# Interface mutations in a minibinder against DarP

The target was the dual-action ribosomal maturation protein DarP from Idiomarina. Its site was a largely helical surface of phenylalanines flanked by glutamates, arginines and lysine.

Target sequence: MTAPDNDTDYTSDDDQHISKSQIKREAEALQKLGTDLIKLTDTQLKQIPLDDELRDAILLARRIQKKHEGFRRQLQFIGKLMRQRDPAPVQAALDDLNGRHQKEVAEFHEIEQWRDRIVQEGAVAIDEFCQQYPQASRDELLSLHGEHLQQQEHNKPPMASRRVFVILRKIMR

Starting 65-residue binder: SEDKLYYLQVQMYRLLREAQELSKDDPKVMEKLKKIDDAYLEDEAIVEKLIKILEEIIAKAEANQ

Structure prediction before any mutation:
């Protein structure tokens, strides 16, 4: 009894060499996916399309995190469960969450950059900001720039800079 | 993130927006949230405590729906 294949075994050997390297990378990616899911808050995790078995395994890992061998074994179990499933919907939902997080980090950084420019450059930066955000109060920001200079000159706490940050965060929201 | 404080601040302000949306009909909760919204918070321990408070507010608001 044989499988009389023409060139299938021939092509299979080449595919198997590449497949072993790809299988290792895929297993590592699934392990990383499991680790990334463990880090999510309860609210975030509800947004990920997980069946009950995988969800329960992830929740247990979160509870026993920082324990030594128990956590490691739970990560391995999650990896096994991931290999038994299509990871694409889970990965896509996590990527969507991460994309929103990266966007939020970038927005926070942008607020800090505007705050620094406004308190240091004054009217130049304030006029530029108000052109982009017409709801901003030019007079209020100019007053806070002046307060910042006074606080900086007298080595006082940077209360005006902090106030500018709060104002900008609310406007740029 | 480049430091833990940035990560926690981003997390806290996202939770603040969610808590505000879920609690918009509760003036007492909205007043408490306004105090957080008006503050500049750069102390890691304080931000961590506020995250826990915000998560509790969100959980209570969701349970009452």
């Amino acid at each position: 009894m044989t499988a009389p294949d023409n060139d299938t075994d021939y092509t299979s050997d080449d595919d198997q060499h590449i497949s072993k390297s790809q299988i290792k990378r895929e297993a590592e990616a699934l392990q990383k996916l499991g680790t990334d899911l463990i880090k999510l808050t309860d609210t975030q995790l509800k947004q990920i399309p997980l069946d009950d078995e995988l969800r329960d395994a992830i929740l247990l890992a979160r509870r026993i995190q920082k324990k030594h061998e128990g956590f490691r074994r739970q990560l391995q179990f999650i990896g096994k469960l991931m290999r038994q499933r299509d990871p694409a919907p889970v990965q896509a939902a996590l990527d969507d969450l991460n994309g929103r997080h990266q966007k939020e980090v970038a927005e926070f950084h942008e607020i800090e950059q505007w705050r620094d420019r406004i308190v240091q450059e004054g009217a130049v930066a304030i006029d530029e900001f108000c052109q982009q955000y017409p709801q901003a109060s030019r007079d209020e920001l100019l007053s806070l720039h002046g307060e910042h200079l006074q606080q900086q000159e007298h080595n006082k706490p940077p209360m005006a800079s902090r106030r500018v940050f709060v104002i900008l965060r609310k406007i740029m929201r | 993130s480049e430091d833990k404080l940035y990560y926690l601040q981003v997390q806290m302000y996202r939770l603040l927006r969610e808590a505000q949306e879920l609690s918009k009909d509760d003036p007492k909760v909205m007043e408490k949230l306004k105090k957080i919204d008006d503050a500049y918070l750069e102390d890691e321990a304080i931000v961590e405590k506020l995250i826990k408070i915000l998560e509790e507010i969100i959980a209570k608001a969701e349970a009452n729906q």

All structures and binding outcomes here came from computation rather than experiment. In the starting model, Tyr6, Gln9, Val10 and Tyr13 of binder helix 1 gathered around target Phe108. Binder Asp37, Asp38 and Glu42 paired with the target's basic residues. Each step mutated the template, meaning the best binder so far.

## Step 1: Tyr13Gln

Against the template, Tyr13Gln was predicted to bind more weakly. The tyrosine had rested on target Phe108 and Arg169, and the variant could not be placed reliably. Polar glutamine probably covered this patch less well.

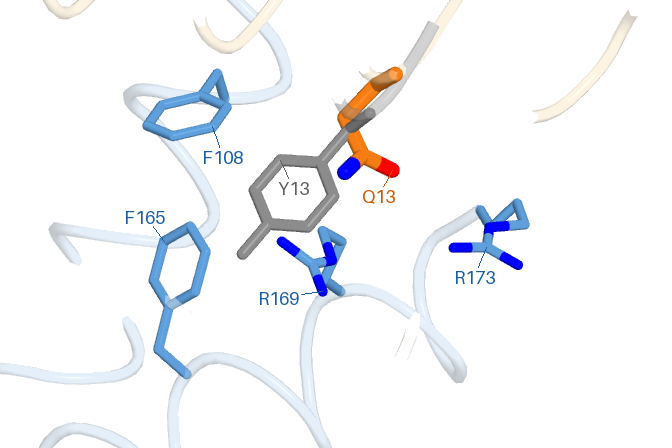
Tyr13Gln, with the old side chain gray, the new one orange and target Phe108, Phe165, Arg169 and Arg173 blue. Here and below, any dashes link polar atoms that lie close in one sampled model; the description keeps to bonds found in a majority of the models.

## Step 2: Tyr6Phe and Asp38Glu

Tyr6Phe with Asp38Glu made predicted binding weaker. Binder Tyr6 had lain against target Phe108 and Glu112, while Asp38, in helix 2, had formed a salt bridge with target Lys170. Neither the lost hydroxyl nor the longer acid could be singled out, and the variant's geometry was uncertain.

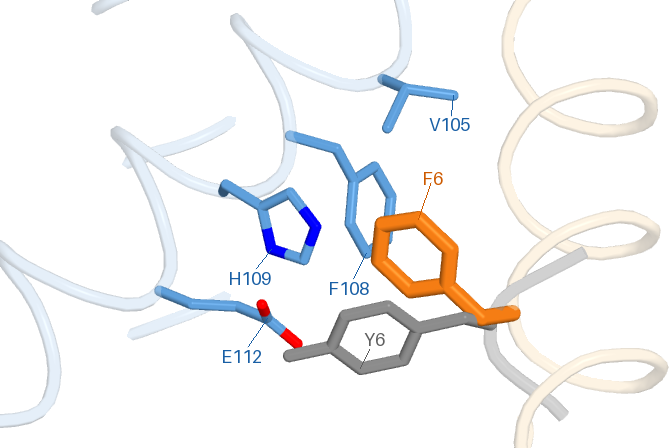
Tyr6Phe beside target Phe108 and Glu112.

## Step 3: Asp38Asn

Relative to the template, Asp38Asn made the modelled interaction far weaker. No dependable complex emerged. Asparagine has nearly the shape of aspartate but no charge, suggesting that the salt bridge to target Lys170 mattered.

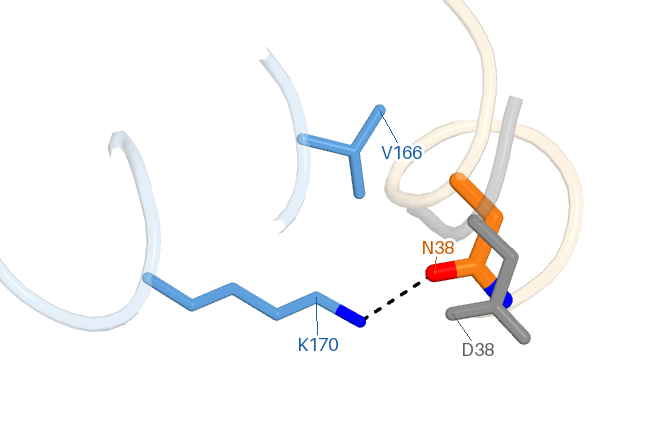
Asp38Asn beside target Val166 and Lys170.

## Step 4: Arg14Tyr

Arg14Tyr was rated a much worse binder in the prediction. This helix 1 arginine had only grazed target Gln44 and Glu104. Those slight contacts did not explain the large drop, and the tyrosine's placement was unresolved.

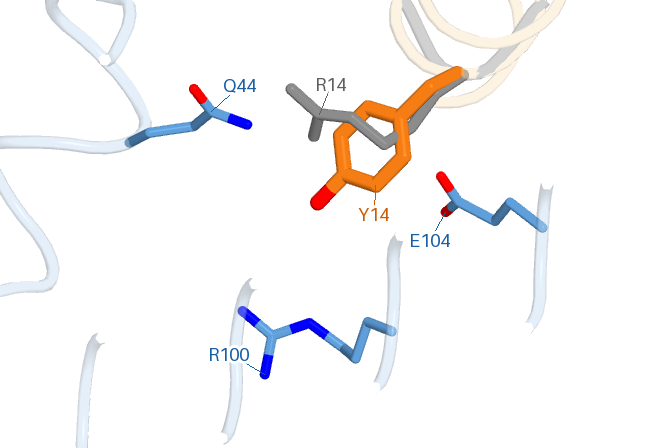
Arg14Tyr overlaid on the template's pose, near target Gln44 and Glu104.

## Step 5: Asp37Pro

In short, the computed result for Asp37Pro was far worse. In helix 2, Asp37 had made salt bridges with target Arg169 and Arg173, plus a backbone hydrogen bond to Arg169. The variant lacked a trustworthy binding mode; proline removed the charge and may have distorted the helix.

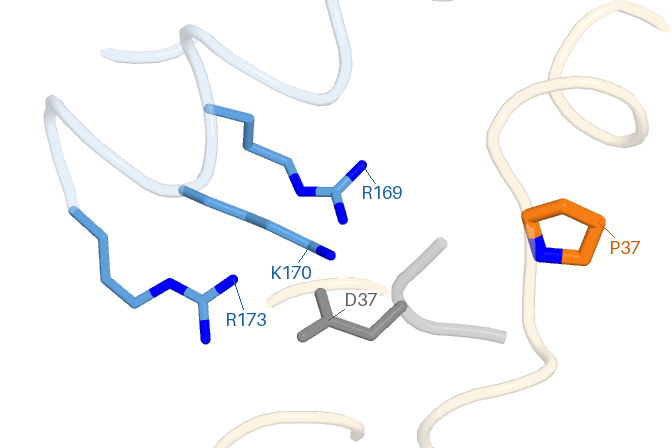
Asp37Pro overlaid on the template's pose, near target Arg169, Lys170 and Arg173.

## Step 6: Tyr13Met

The Tyr13Met variant was expected to bind more tightly and became the template. Methionine kept the packing against target Phe108 and Arg169. Elsewhere, binder Arg17 gained a salt bridge to target Glu107, Asp37 met target Lys170, and Ala39 gained a backbone hydrogen bond to target Arg169. Being slimmer than tyrosine and less polar than glutamine, methionine may have let the surfaces settle closer.

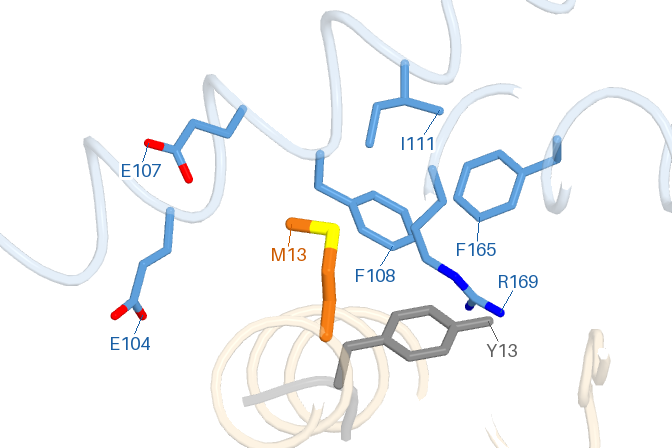
Tyr13Met among target Glu107, Phe108, Ile111 and Arg169.

## Step 7: Gln11Lys

Against the new template, Gln11Lys gave far weaker predicted binding. The helix 1 glutamine had merely brushed target His101 and Glu104. With no clear arrangement for the variant, the contacts left the loss unexplained.

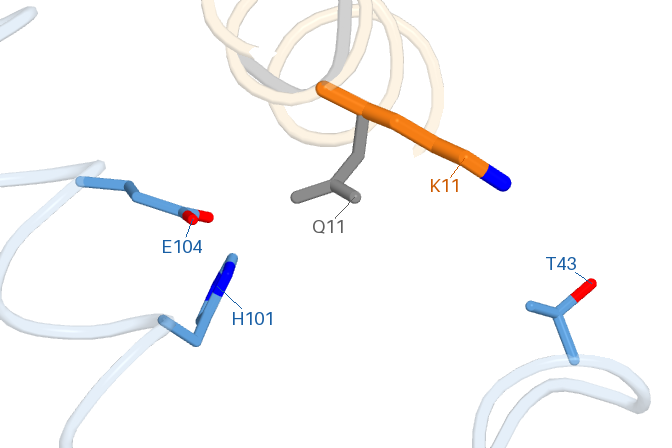
Gln11Lys overlaid on the template's pose, near target Thr43, His101 and Glu104.

## Step 8: Leu41Val

Leu41Val made modelled binding weaker. Neither residue at this loop position consistently reached the target. However, binder Arg17 and Asp37 lost their packing against target Arg173 and Lys170, respectively, suggesting an indirect effect.

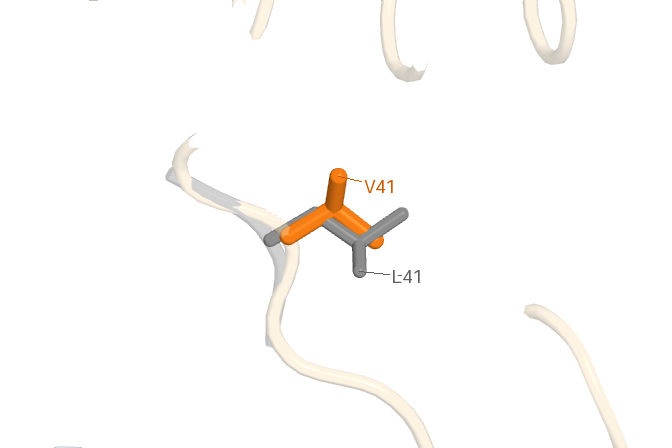
Leu41Val with the old binder overlaid on the new pose and no target residue close enough to draw.

## Step 9: Asp38Gln and Tyr40Glu

Relative to the template, Asp38Gln with Tyr40Glu made the predicted interaction far weaker. The mutations removed both the charge facing target Lys170 and the loop's aromatic ring, which had leaned on target Arg162 and Phe165. Either loss could have contributed, and the variant did not dock convincingly.

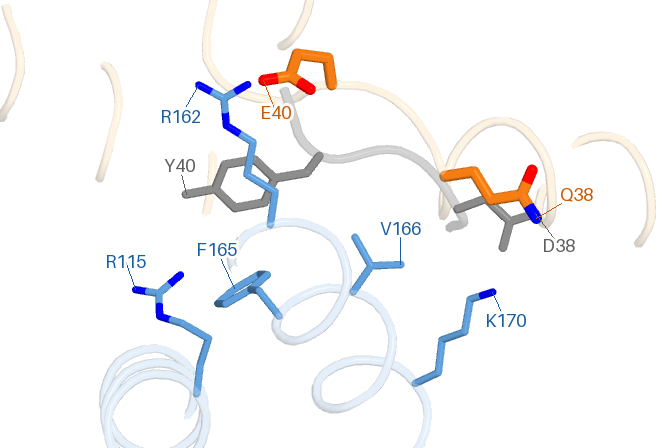
Asp38Gln and Tyr40Glu overlaid on the template's pose, near target Arg162, Phe165 and Lys170.

## Step 10: Gln20Met and Leu41Val

Gln20Met with Leu41Val was predicted to be a better binder, and both mutations were carried forward. In helix 1, Gln20 had hydrogen-bonded to target Arg173, which methionine only skimmed. Binder position 41 still made no lasting target contact. Because Leu41Val alone had fared worse, the gain appeared to depend on Gln20Met, although the contacts did not show why.

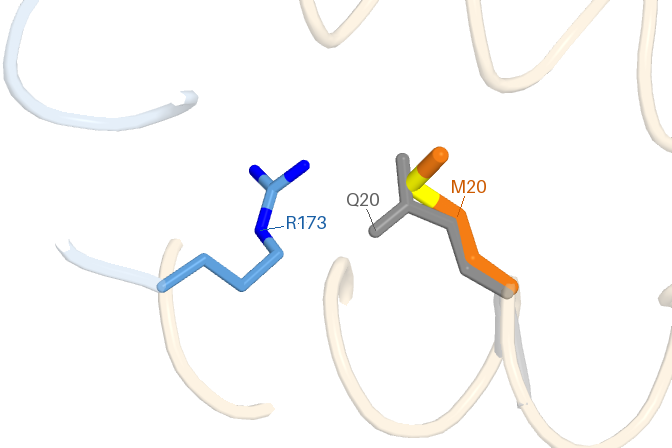
Gln20Met near target Arg173, with the old binder overlaid on the new pose.

## Step 11: Arg14Val

In a word, the prediction for Arg14Val was better, and it joined the template. Valine gave up the salt bridge that arginine by then made with target Glu104, but still packed against that residue. Binder Met13 also lost contact with target Glu107. Given the earlier tyrosine result, a compact side chain may have suited this position better than a bulky one.

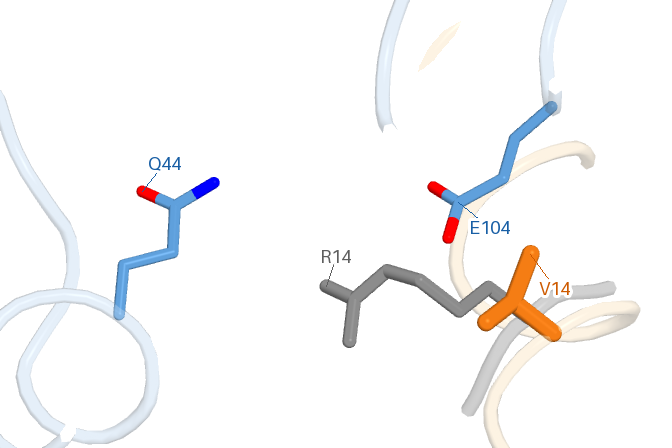
Arg14Val beside target Gln44 and Glu104.

## Step 12: Val10Arg

The Val10Arg variant was expected to bind far more weakly than the template. Valine had nestled among target Glu104, Val105 and Phe108. A long, charged side chain probably could not fit there, although the variant's structure was too uncertain to confirm this.

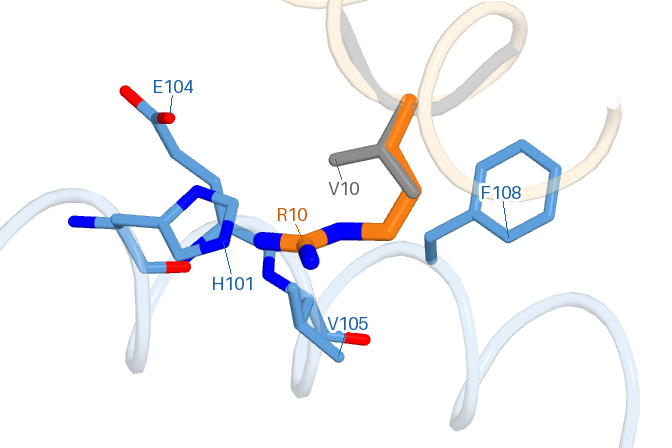
Val10Arg overlaid on the template's pose, near target Glu104, Val105 and Phe108.

## Step 13: Tyr40Phe

Against the template, Tyr40Phe was about equivalent in predicted binding and was not retained. Both rings lay against target Arg162 and Phe165, so the hydroxyl appeared dispensable.

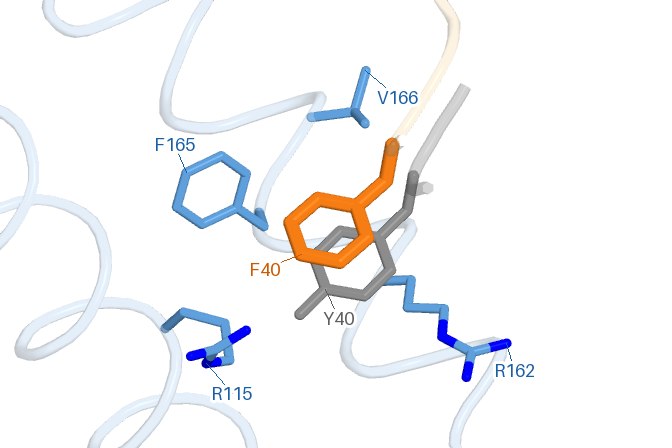
Tyr40Phe beside target Arg162 and Phe165.

## Step 14: Met13Tyr and Asp38Asn

Met13Tyr with Asp38Asn made computed binding far weaker. Tyrosine kept the contacts with target Phe108 and Arg169 and added Ile111, while asparagine replaced the salt bridge to target Lys170 with a hydrogen bond. Steps 3 and 6 suggested that both mutations were unfavorable, but their shares here were unknown.

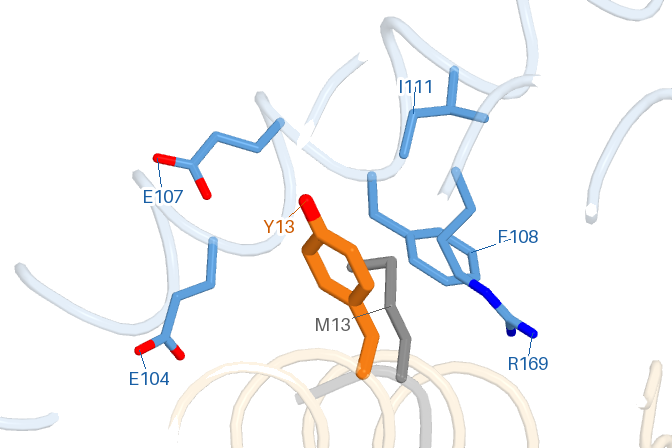
Met13Tyr among target Phe108, Ile111 and Arg169.

## Step 15: Asp37Glu

Relative to the template, Asp37Glu left the predicted interaction about unchanged, and aspartate stayed. Glutamate preserved the salt bridge to target Arg173, the packing with Lys170 and the backbone hydrogen bond to Arg169, but lost the Arg169 salt bridge. Binder Arg17 gained hydrogen bonds to the target backbone at Arg169 and Met172, yet approached the like charge of Arg173. Binder Glu55 lost its hydrogen bond to target Thr43. These changes may have roughly cancelled.

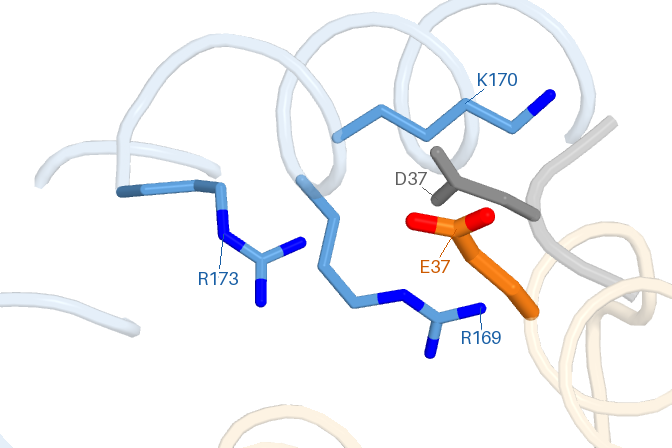
Asp37Glu beside target Arg169, Lys170 and Arg173.

## Step 16: Arg17Asp

Arg17Asp was computed to be a much worse binder. The helix 1 arginine had formed a salt bridge with target Glu107 and rested against target Arg173. No reliable complex was obtained, but a short acid would probably forfeit both contacts and could repel Glu107.

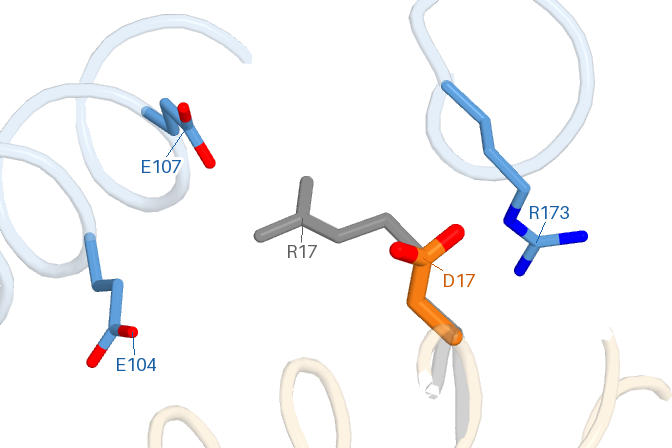
Arg17Asp overlaid on the template's pose, near target Glu104, Glu107 and Arg173.

## The design with Tyr13Met, Arg14Val, Gln20Met and Leu41Val

The best design came from step 11. It ranked far above the start in predicted binding, and its interface was modelled with confidence.

Final sequence: SEDKLYYLQVQMMVLLREAMELSKDDPKVMEKLKKIDDAYVEDEAIVEKLIKILEEIIAKAEANQ

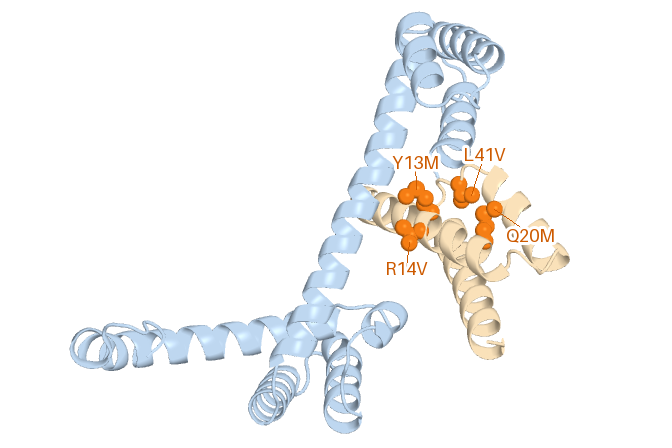
The final complex, with the target pale blue, the binder pale orange and side chains that differ from the start as orange spheres.

## What the predictions favored

The predictions favored a binder whose first helix covered target Phe108 with Tyr6, Gln9, a small hydrophobic Val10 and a flexible, nonpolar Met13. Compact valine suited binder position 14, and positively charged Arg17 complemented target Glu107. Methionine at binder position 20 appeared helpful despite little direct contact.

The target's basic patch called for acids on the binder: aspartate or glutamate at 37, aspartate at 38 facing target Lys170, and the unvaried Glu42 facing target Arg162. Either tyrosine or phenylalanine at binder position 40 served against target Phe165.

The binder changes to avoid were arginine at 10, lysine at 11, glutamine at 13, tyrosine at 14, charge reversal at 17, proline at 37, loss of charge at 38, and Leu41Val without Gln20Met.